# Side-chain swaps in a nanobody against a Pyrobaculum protein

The starting design is a 124-residue nanobody (VHH) that cannot be placed with confidence on its target, a metallopeptidase domain-containing protein from an unclassified Pyrobaculum. All structures and outcomes here come from computation, not from laboratory measurement.

Target sequence: MEKIERILERYKIYIGVKDVKLVVRPYKTRDAFSDLTNRVIYLNEYLIDDEEVVEYLILRELIHIRLHMYPPMRYTGGLSYAEKFENTLYFLIPKEKVEEIREKMVKKLIEANRRLQ

Starting nanobody: DVQLVESGGGLVQPGGSLRLSCAASGFTFSKYWMSWFRQAPGKEREFIGAIAWGTGRTYYAVSEKGRFTISRDNSKNTLYLQMNSLRPEDTAVYYCAATSKRSFPVLPDGIDYWGQGTLVTVSS

This is the structural model for those sequences.
Amino acid sequence: MEKIERILERYKIYIGVKDVKLVVRPYKTRDAFSDLTNRVIYLNEYLIDDEEVVEYLILRELIHIRLHMYPPMRYTGGLSYAEKFENTLYFLIPKEKVEEIREKMVKKLIEANRRLQ
Amino acid sequence: DVQLVESGGGLVQPGGSLRLSCAASGFTFSKYWMSWFRQAPGKEREFIGAIAWGTGRTYYAVSEKGRFTISRDNSKNTLYLQMNSLRPEDTAVYYCAATSKRSFPVLPDGIDYWGQGTLVTVSS
């Protein structure tokens, strides 16, 4: 938990969001998600033993929180939410690395699903 | 409109083999994780395995112990499940499933699109 909180604090500053809370719970189907209004990031307990996965998940959810706070201006011909999200994420973590992390998470979720049975 | 259509199910004797196919349409097949699930009578849907869109790597439930092989042919928009050494316990409806970038292929709640299923019966 303390390592994860330090990761959150570092990336909060970098992404430019404040007042973000972190909650860890045992999920079956989710890697992470956020309450965008209340700025709470929920992390899957079975995925937080890998620092690279935690950094990716926290960063990904912080980008969603930021885009909720400052939505793109769709009707002015600017980038869509999806384009803005992907541009930001892949600038910070290369696309190939994101896919490697996702495959690593699939392995962890298979093992966690066995434990939850 | 998205469609996943399984075929190749049927009756097979214990120890036999079957190859299931899943024809996909209505989405960019090569950009989705594809997976197989099954549901035996009176049981919940059970994850069998998945194949990654980018790398093509396969991931299997621990219980399969190497009897099943997942493959895909992106040029034909088709997912395959090769099943060998079949046992009566493998009797189930087999489902093709597709998962987008925002979900995971391991549990039913993470699946974006389901096929209607194909019945496999393993019986003497």

Each round is compared with the parent sequence, the best design up to that point. Swaps are always in the binder, whose variable loops are CDR1, CDR2 and CDR3. Numbering runs sequentially along each chain, without an antibody scheme.

## Round 1: Phe104 to Arg

What happens when Phe104 in CDR3, which has no reliably modelled contacts, becomes a positively charged Arg?

Prediction: The swap is predicted to destabilize the complex. The nanobody still has no settled position, so contacts cannot explain why.

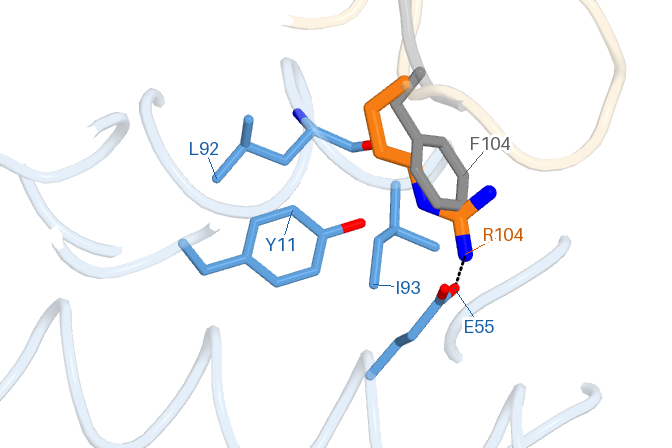
Phe104 to Arg near target Tyr11, Glu55, Leu92 and Ile93, with the old binder laid onto the new pose (old side chain gray, new orange, target residues blue). Here and below, any dashes link polar atoms that lie close in one sampled model; the text goes by what most predictions agree on, which may be fewer bonds.

## Round 2: Asp109 to Asn and Gly110 to Gln

What if two CDR3 residues without established partners change together, Asp109 to Asn and Gly110 to Gln?

Prediction: Computed affinity decreases. The pair removes a negative charge and a flexible glycine, but placement remains uncertain and neither swap can be singled out.

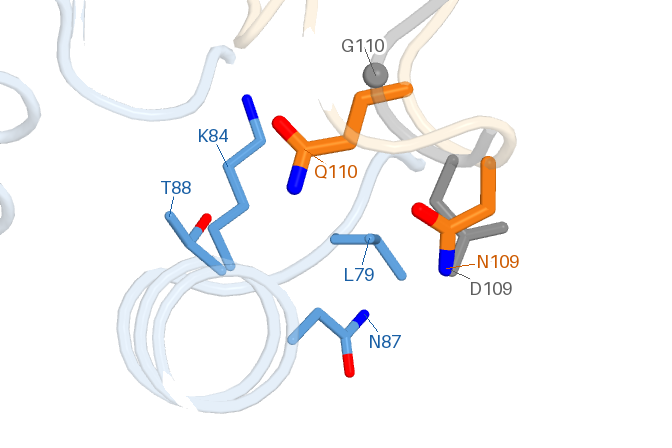
Asp109 to Asn and Gly110 to Gln, overlaid on the new pose near target Leu79, Lys84, Asn87 and Thr88.

## Round 3: Lys101 to Val

Lys101 in CDR3 also lacks dependable contacts. How does a small, nonpolar Val fare in its place?

Prediction: Modelled affinity increases greatly, and this variant becomes the parent sequence. The nanobody now has a defined pose, with Val101 against target Glu86, Leu89 and Tyr90 and a backbone hydrogen bond to target Tyr56. This largely hydrophobic patch probably accepts a compact side chain more readily than a long, charged one that is costly to bury.

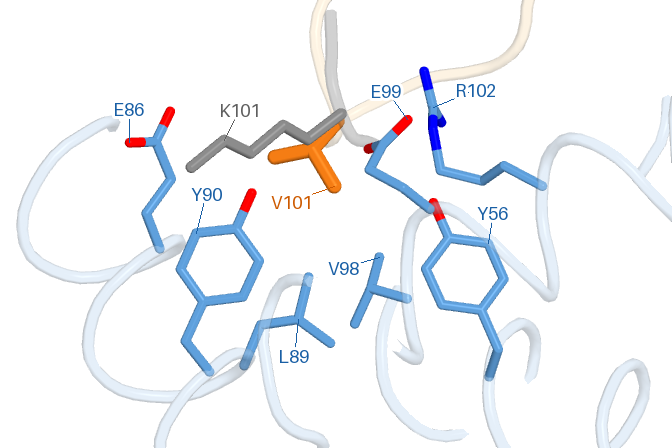
Lys101 to Val, overlaid on the new pose among target Tyr56, Glu86, Leu89 and Tyr90.

## Round 4: Ser103 to Gly

Ser103 in CDR3 makes a backbone hydrogen bond with target Arg102. What follows from trimming it to Gly?

Prediction: Computed affinity holds about steady, and Ser stays. Gly keeps that bond and adds another to target Arg60. The position seems to work through its backbone, with little need for the serine hydroxyl.

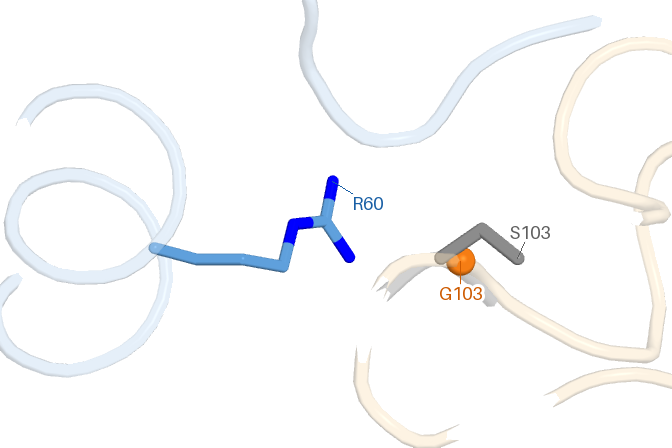
Ser103 to Gly beside target Arg60.

## Round 5: Trp53 to Ser

In CDR2, Trp53 rests against target Lys95 and Glu99 and hydrogen bonds to the latter. How does Ser compare?

Prediction: The modelled complex is about as stable as before, and the parent sequence stands. Ser retains the Glu99 bond but gives up the packing, suggesting that the large ring is dispensable here.

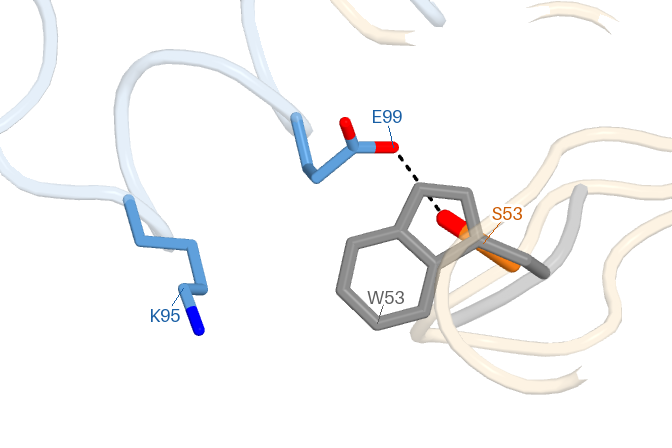
Trp53 to Ser next to target Lys95 and Glu99.

## Round 6: Arg102 to Trp and Val106 to Thr

In CDR3, binder Arg102 forms a salt bridge with target Glu86, lies along target Tyr81, Ala82 and Phe85, and has a backbone hydrogen bond to target His64. Binder Val106 touches the target's own Val106. What if they become Trp and Thr, respectively?

Prediction: The pair is predicted to destabilize the complex severely. Trp contacts target His64, Ala82 and Phe85 but loses the salt bridge and backbone bond, while Thr still meets target Val106. Both the lost charge pair and a hydroxyl on a nonpolar surface could contribute.

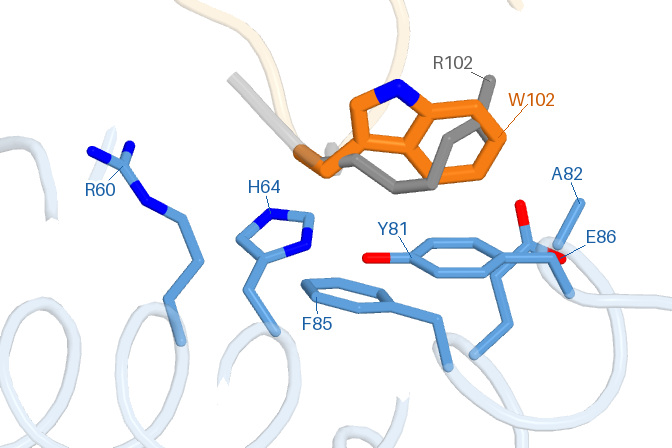
Arg102 to Trp among target His64, Tyr81, Ala82, Phe85 and Glu86.

## Round 7: Phe104 to Trp

Binder Phe104 now sits against target Asp31, Met105, Val106 and Leu109. What does the larger Trp do there?

Prediction: Computed affinity decreases sharply. Trp reaches the same four residues, while binder Leu107 loses its contact with target Leu109. The bigger ring may crowd the loop, although the contacts hardly account for so large a drop.

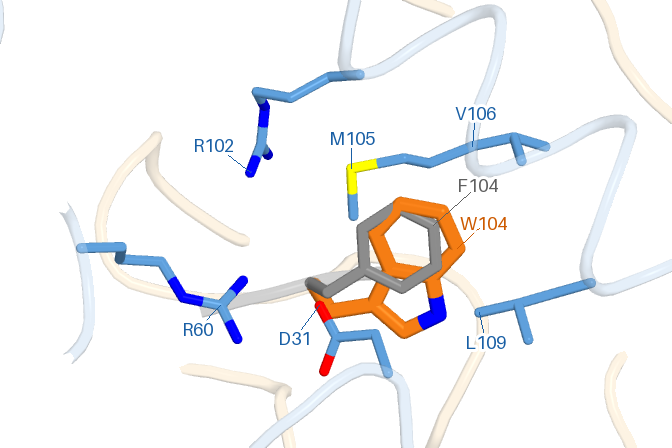
Phe104 to Trp against target Asp31, Met105, Val106 and Leu109.

## Round 8: Phe104 to Leu

And if Phe104, on that same patch, becomes the smaller Leu?

Prediction: Expected affinity is essentially unchanged, so Phe remains. Leu touches target Asp31, Arg102 and Met105 but no longer Val106 or Leu109. Alongside the Trp result, this suggests that a moderately sized hydrophobic group suffices, aromatic or not.

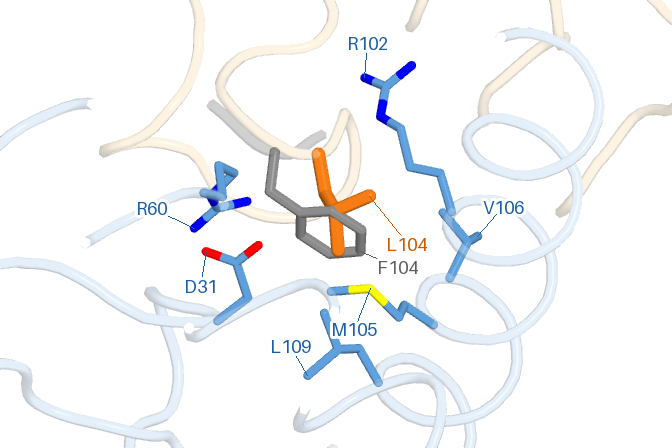
Phe104 to Leu with target Asp31, Arg102, Met105, Val106 and Leu109.

## Round 9: Arg102 to Tyr

What happens when binder Arg102, the salt-bridge partner of target Glu86, changes to Tyr on its own?

Prediction: The modelled complex is strongly destabilized. Like Trp, Tyr leans on target His64, Ala82 and Phe85 without the salt bridge or the backbone bond to His64. An aromatic ring apparently cannot replace arginine's combination of a long, flexible stem and a charged tip.

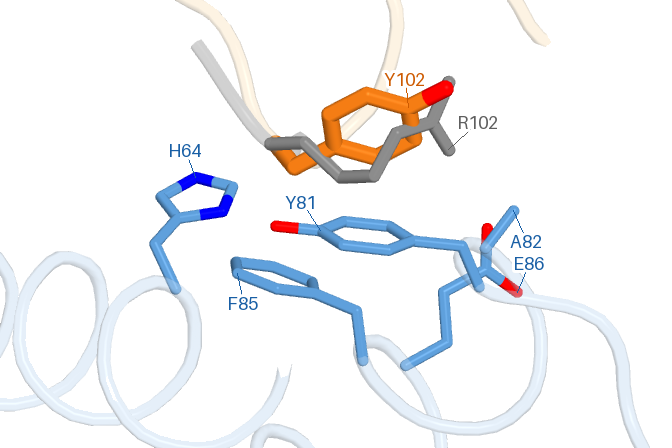
Arg102 to Tyr near target His64, Tyr81, Ala82, Phe85 and Glu86.

## Round 10: Leu107 to Trp

Leu107 in CDR3 touches target Leu109 and the target loop formed by Thr29, Arg30 and Asp31. What is the effect of Trp?

Prediction: Computed affinity barely moves, and Leu is retained. Trp contacts only target Arg30, so the rest of leucine's packing probably contributes little.

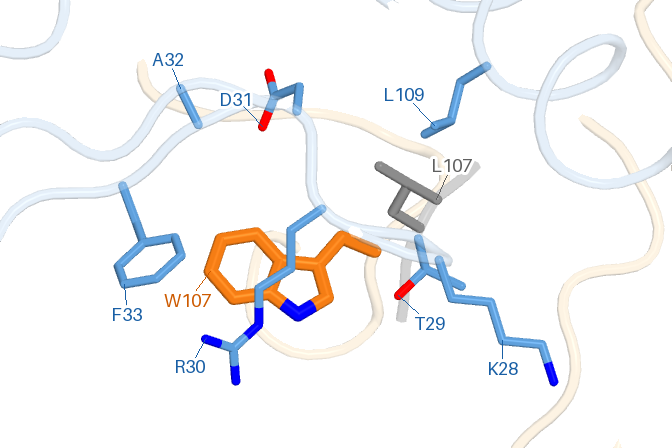
Leu107 to Trp by target Thr29, Arg30, Asp31 and Leu109.

## Round 11: Val106 to Leu

Binder Val106 meets target Val106 on a helix. What comes of lengthening the binder's side chain to Leu?

Prediction: The swap is predicted to stabilize the complex and joins Val101 in the parent sequence. Leu spans target Val106 and Leu109, probably covering the helix's hydrophobic face more fully. Its neighbors adjust: binder Phe104 trades target Val106 for Thr29 and Arg30, and binder Leu107 leaves target Asp31 and Leu109.

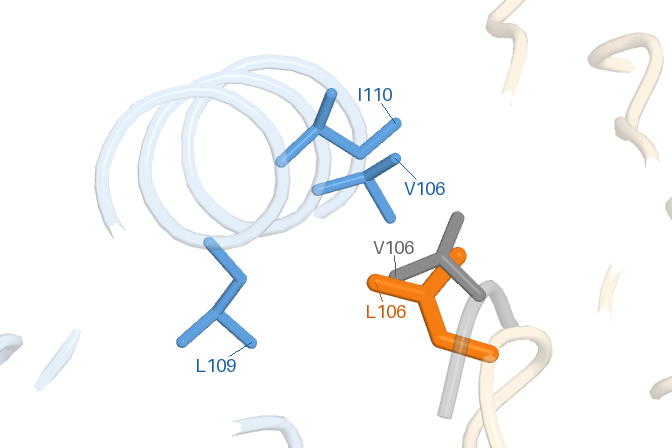
Val106 to Leu facing target Val106, Leu109 and Ile110.

## Round 12: Tyr59 to Asn

Tyr59 in CDR2 hydrogen bonds to target Glu103 and lies against both it and target Val106. How does the shorter Asn fare?

Prediction: There is a large decrease in predicted affinity. Asn touches target Val106 and Lys107 but loses Glu103. Tyrosine's ring likely provides both a packing surface and the reach to deliver a hydroxyl to that carboxylate.

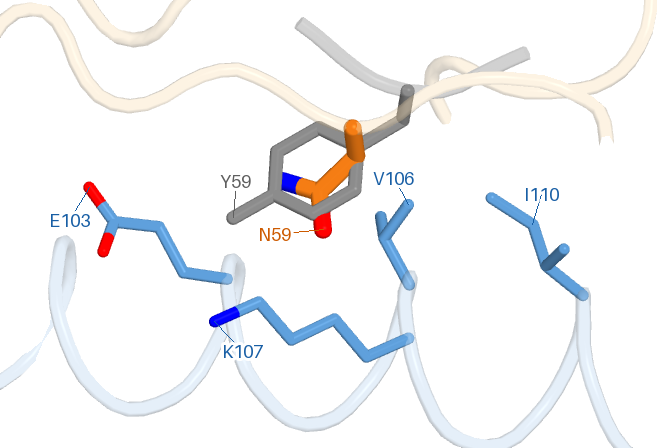
Tyr59 to Asn alongside target Glu103, Val106, Lys107 and Ile110.

## Round 13: Ala52 to Tyr

Ala52 in CDR2 also touches target Glu103. What if it grows into Tyr?

Prediction: Modelled affinity decreases steeply, and the nanobody can no longer be placed reliably. A plausible reason is that CDR2 lies too close to the helix here to admit a bulky ring.

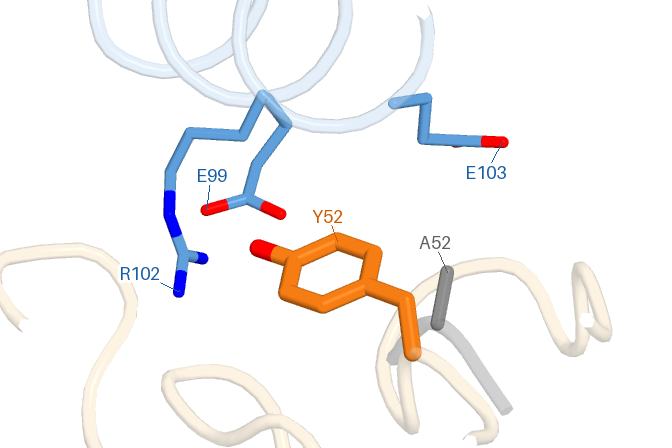
Ala52 to Tyr, laid onto the earlier pose near target Glu99, Arg102 and Glu103.

## Round 14: Leu107 to Asn

Binder Leu107 now contacts just Thr29 and Arg30 of the target. What does a polar Asn change?

Prediction: Computed stability stays about level, and the swap is not adopted. Asn, like Trp, keeps only the Arg30 contact, another sign that this position need not be hydrophobic.

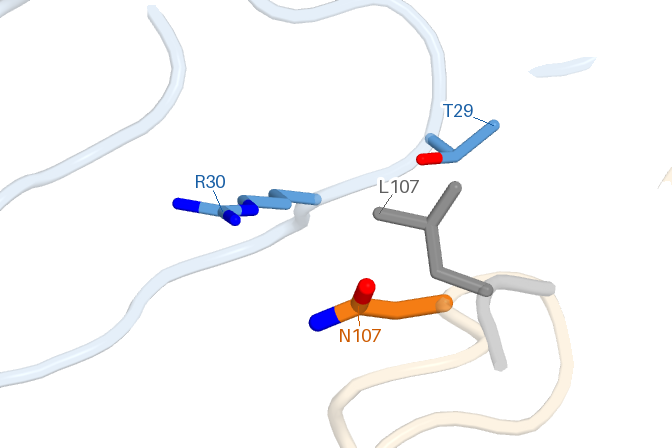
Leu107 to Asn beside target Thr29 and Arg30.

## Round 15: Thr55 to Asn

Thr55 in CDR2 nestles against target Glu103 and hydrogen bonds to it. How does Asn, another small polar residue, compare?

Prediction: It is predicted to destabilize the complex greatly. The hydrogen bond survives, but neither this residue nor binder Ala52 still packs against Glu103. Threonine's branched shape may give a close fit that hydrogen bonding alone cannot supply.

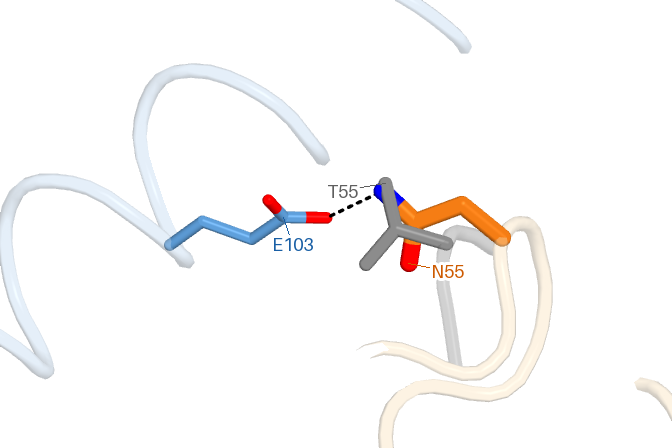
Thr55 to Asn at target Glu103.

## Round 16: Ser103 to Gly and Leu107 to Asp

Binder Ser103 now has a backbone hydrogen bond to target Arg60, while binder Leu107 touches target Thr29 and Arg30. What if they become Gly and Asp, respectively?

Prediction: Computed affinity increases, and both swaps enter the parent sequence. Gly makes backbone bonds to target Arg60 and Arg102. Asp forms a salt bridge with target Arg30, though it also approaches the like-charged target Asp31. The salt bridge is a plausible source of the gain, since Gly alone was neutral in an earlier parent sequence, but Asp is not tested separately.

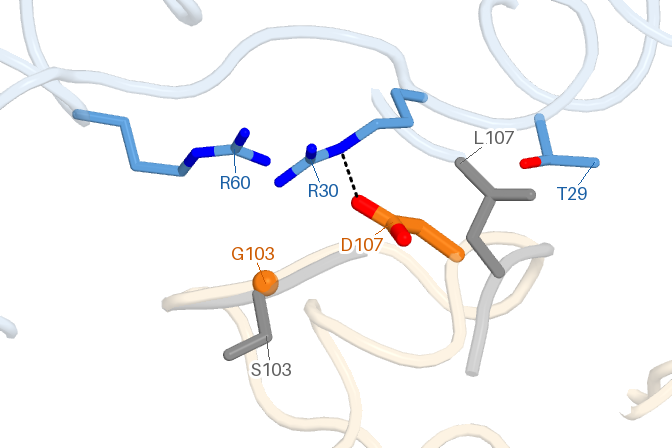
Ser103 to Gly and Leu107 to Asp with target Thr29, Arg30 and Arg60.

## Round 17: Trp33 to Asn

Trp33 in CDR1 hydrogen bonds to target Glu99 and covers target Glu103 and Val106. What follows when it becomes Asn?

Prediction: Expected affinity decreases drastically, and the pose becomes uncertain. Asn can donate a hydrogen bond, but probably lacks the reach and broad surface with which Trp spans successive helical turns.

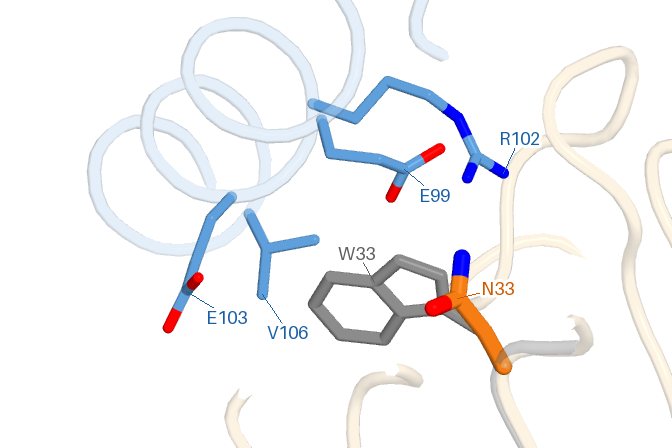
Trp33 to Asn, laid onto the earlier pose by target Glu99, Arg102, Glu103 and Val106.

## Round 18: Gly103 to Ala

Binder Gly103 has backbone bonds to target Arg60 and Arg102. What does adding a methyl group, to make Ala, do?

Prediction: The swap is predicted to destabilize the complex, so Gly stays. Ala keeps only the Arg102 bond, and binder Val101 stops packing against target Tyr56. The loop may now favor glycine's flexibility, but size alone is an incomplete explanation, because Ser matched Gly earlier.

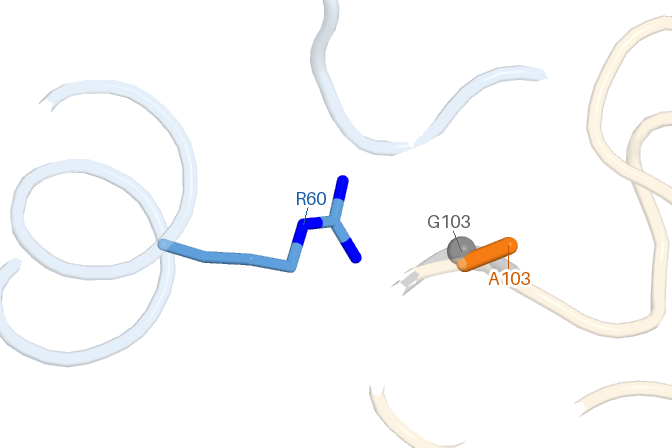
Gly103 to Ala near target Arg60.

## The resulting design

The best design overall carries Lys101 to Val, Ser103 to Gly, Val106 to Leu and Leu107 to Asp. Its interface is confidently modelled, and its predicted affinity is far above that of the start.

Final nanobody: DVQLVESGGGLVQPGGSLRLSCAASGFTFSKYWMSWFRQAPGKEREFIGAIAWGTGRTYYAVSEKGRFTISRDNSKNTLYLQMNSLRPEDTAVYYCAATSVRGFPLDPDGIDYWGQGTLVTVSS

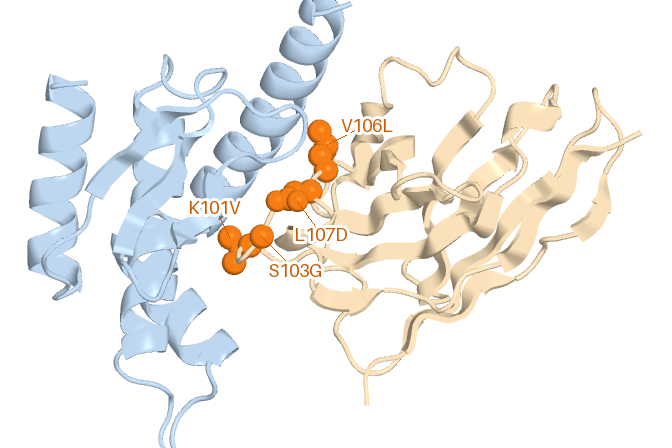
The whole final complex, with the target pale blue, the binder pale orange and the side chains that differ from the start as orange spheres.

## What does this target want from a binder?

In the binder's CDR3, the predictions favor hydrophobic groups of fitting size: Val101 against target Leu89 and Tyr90, Phe or Leu at 104 by target Met105, and Leu106 across target Val106 and Leu109. They also favor complementary charges, with binder Arg102 facing target Glu86 and, in combination with binder Gly103, an Asp at 107 facing target Arg30.

In the other loops, the modelled interface depends on a close fit around target Glu103, supplied by the binder's aromatic hydrogen-bond donors Trp33 and Tyr59, branched Thr55 and small Ala52. Binder positions 53 and 107 appear more tolerant.

The predictions argue against Lys at binder position 101, aromatics at 102, Ala at 103, bulkier residues at 52 or 104, and Asn at 33, 55 or 59.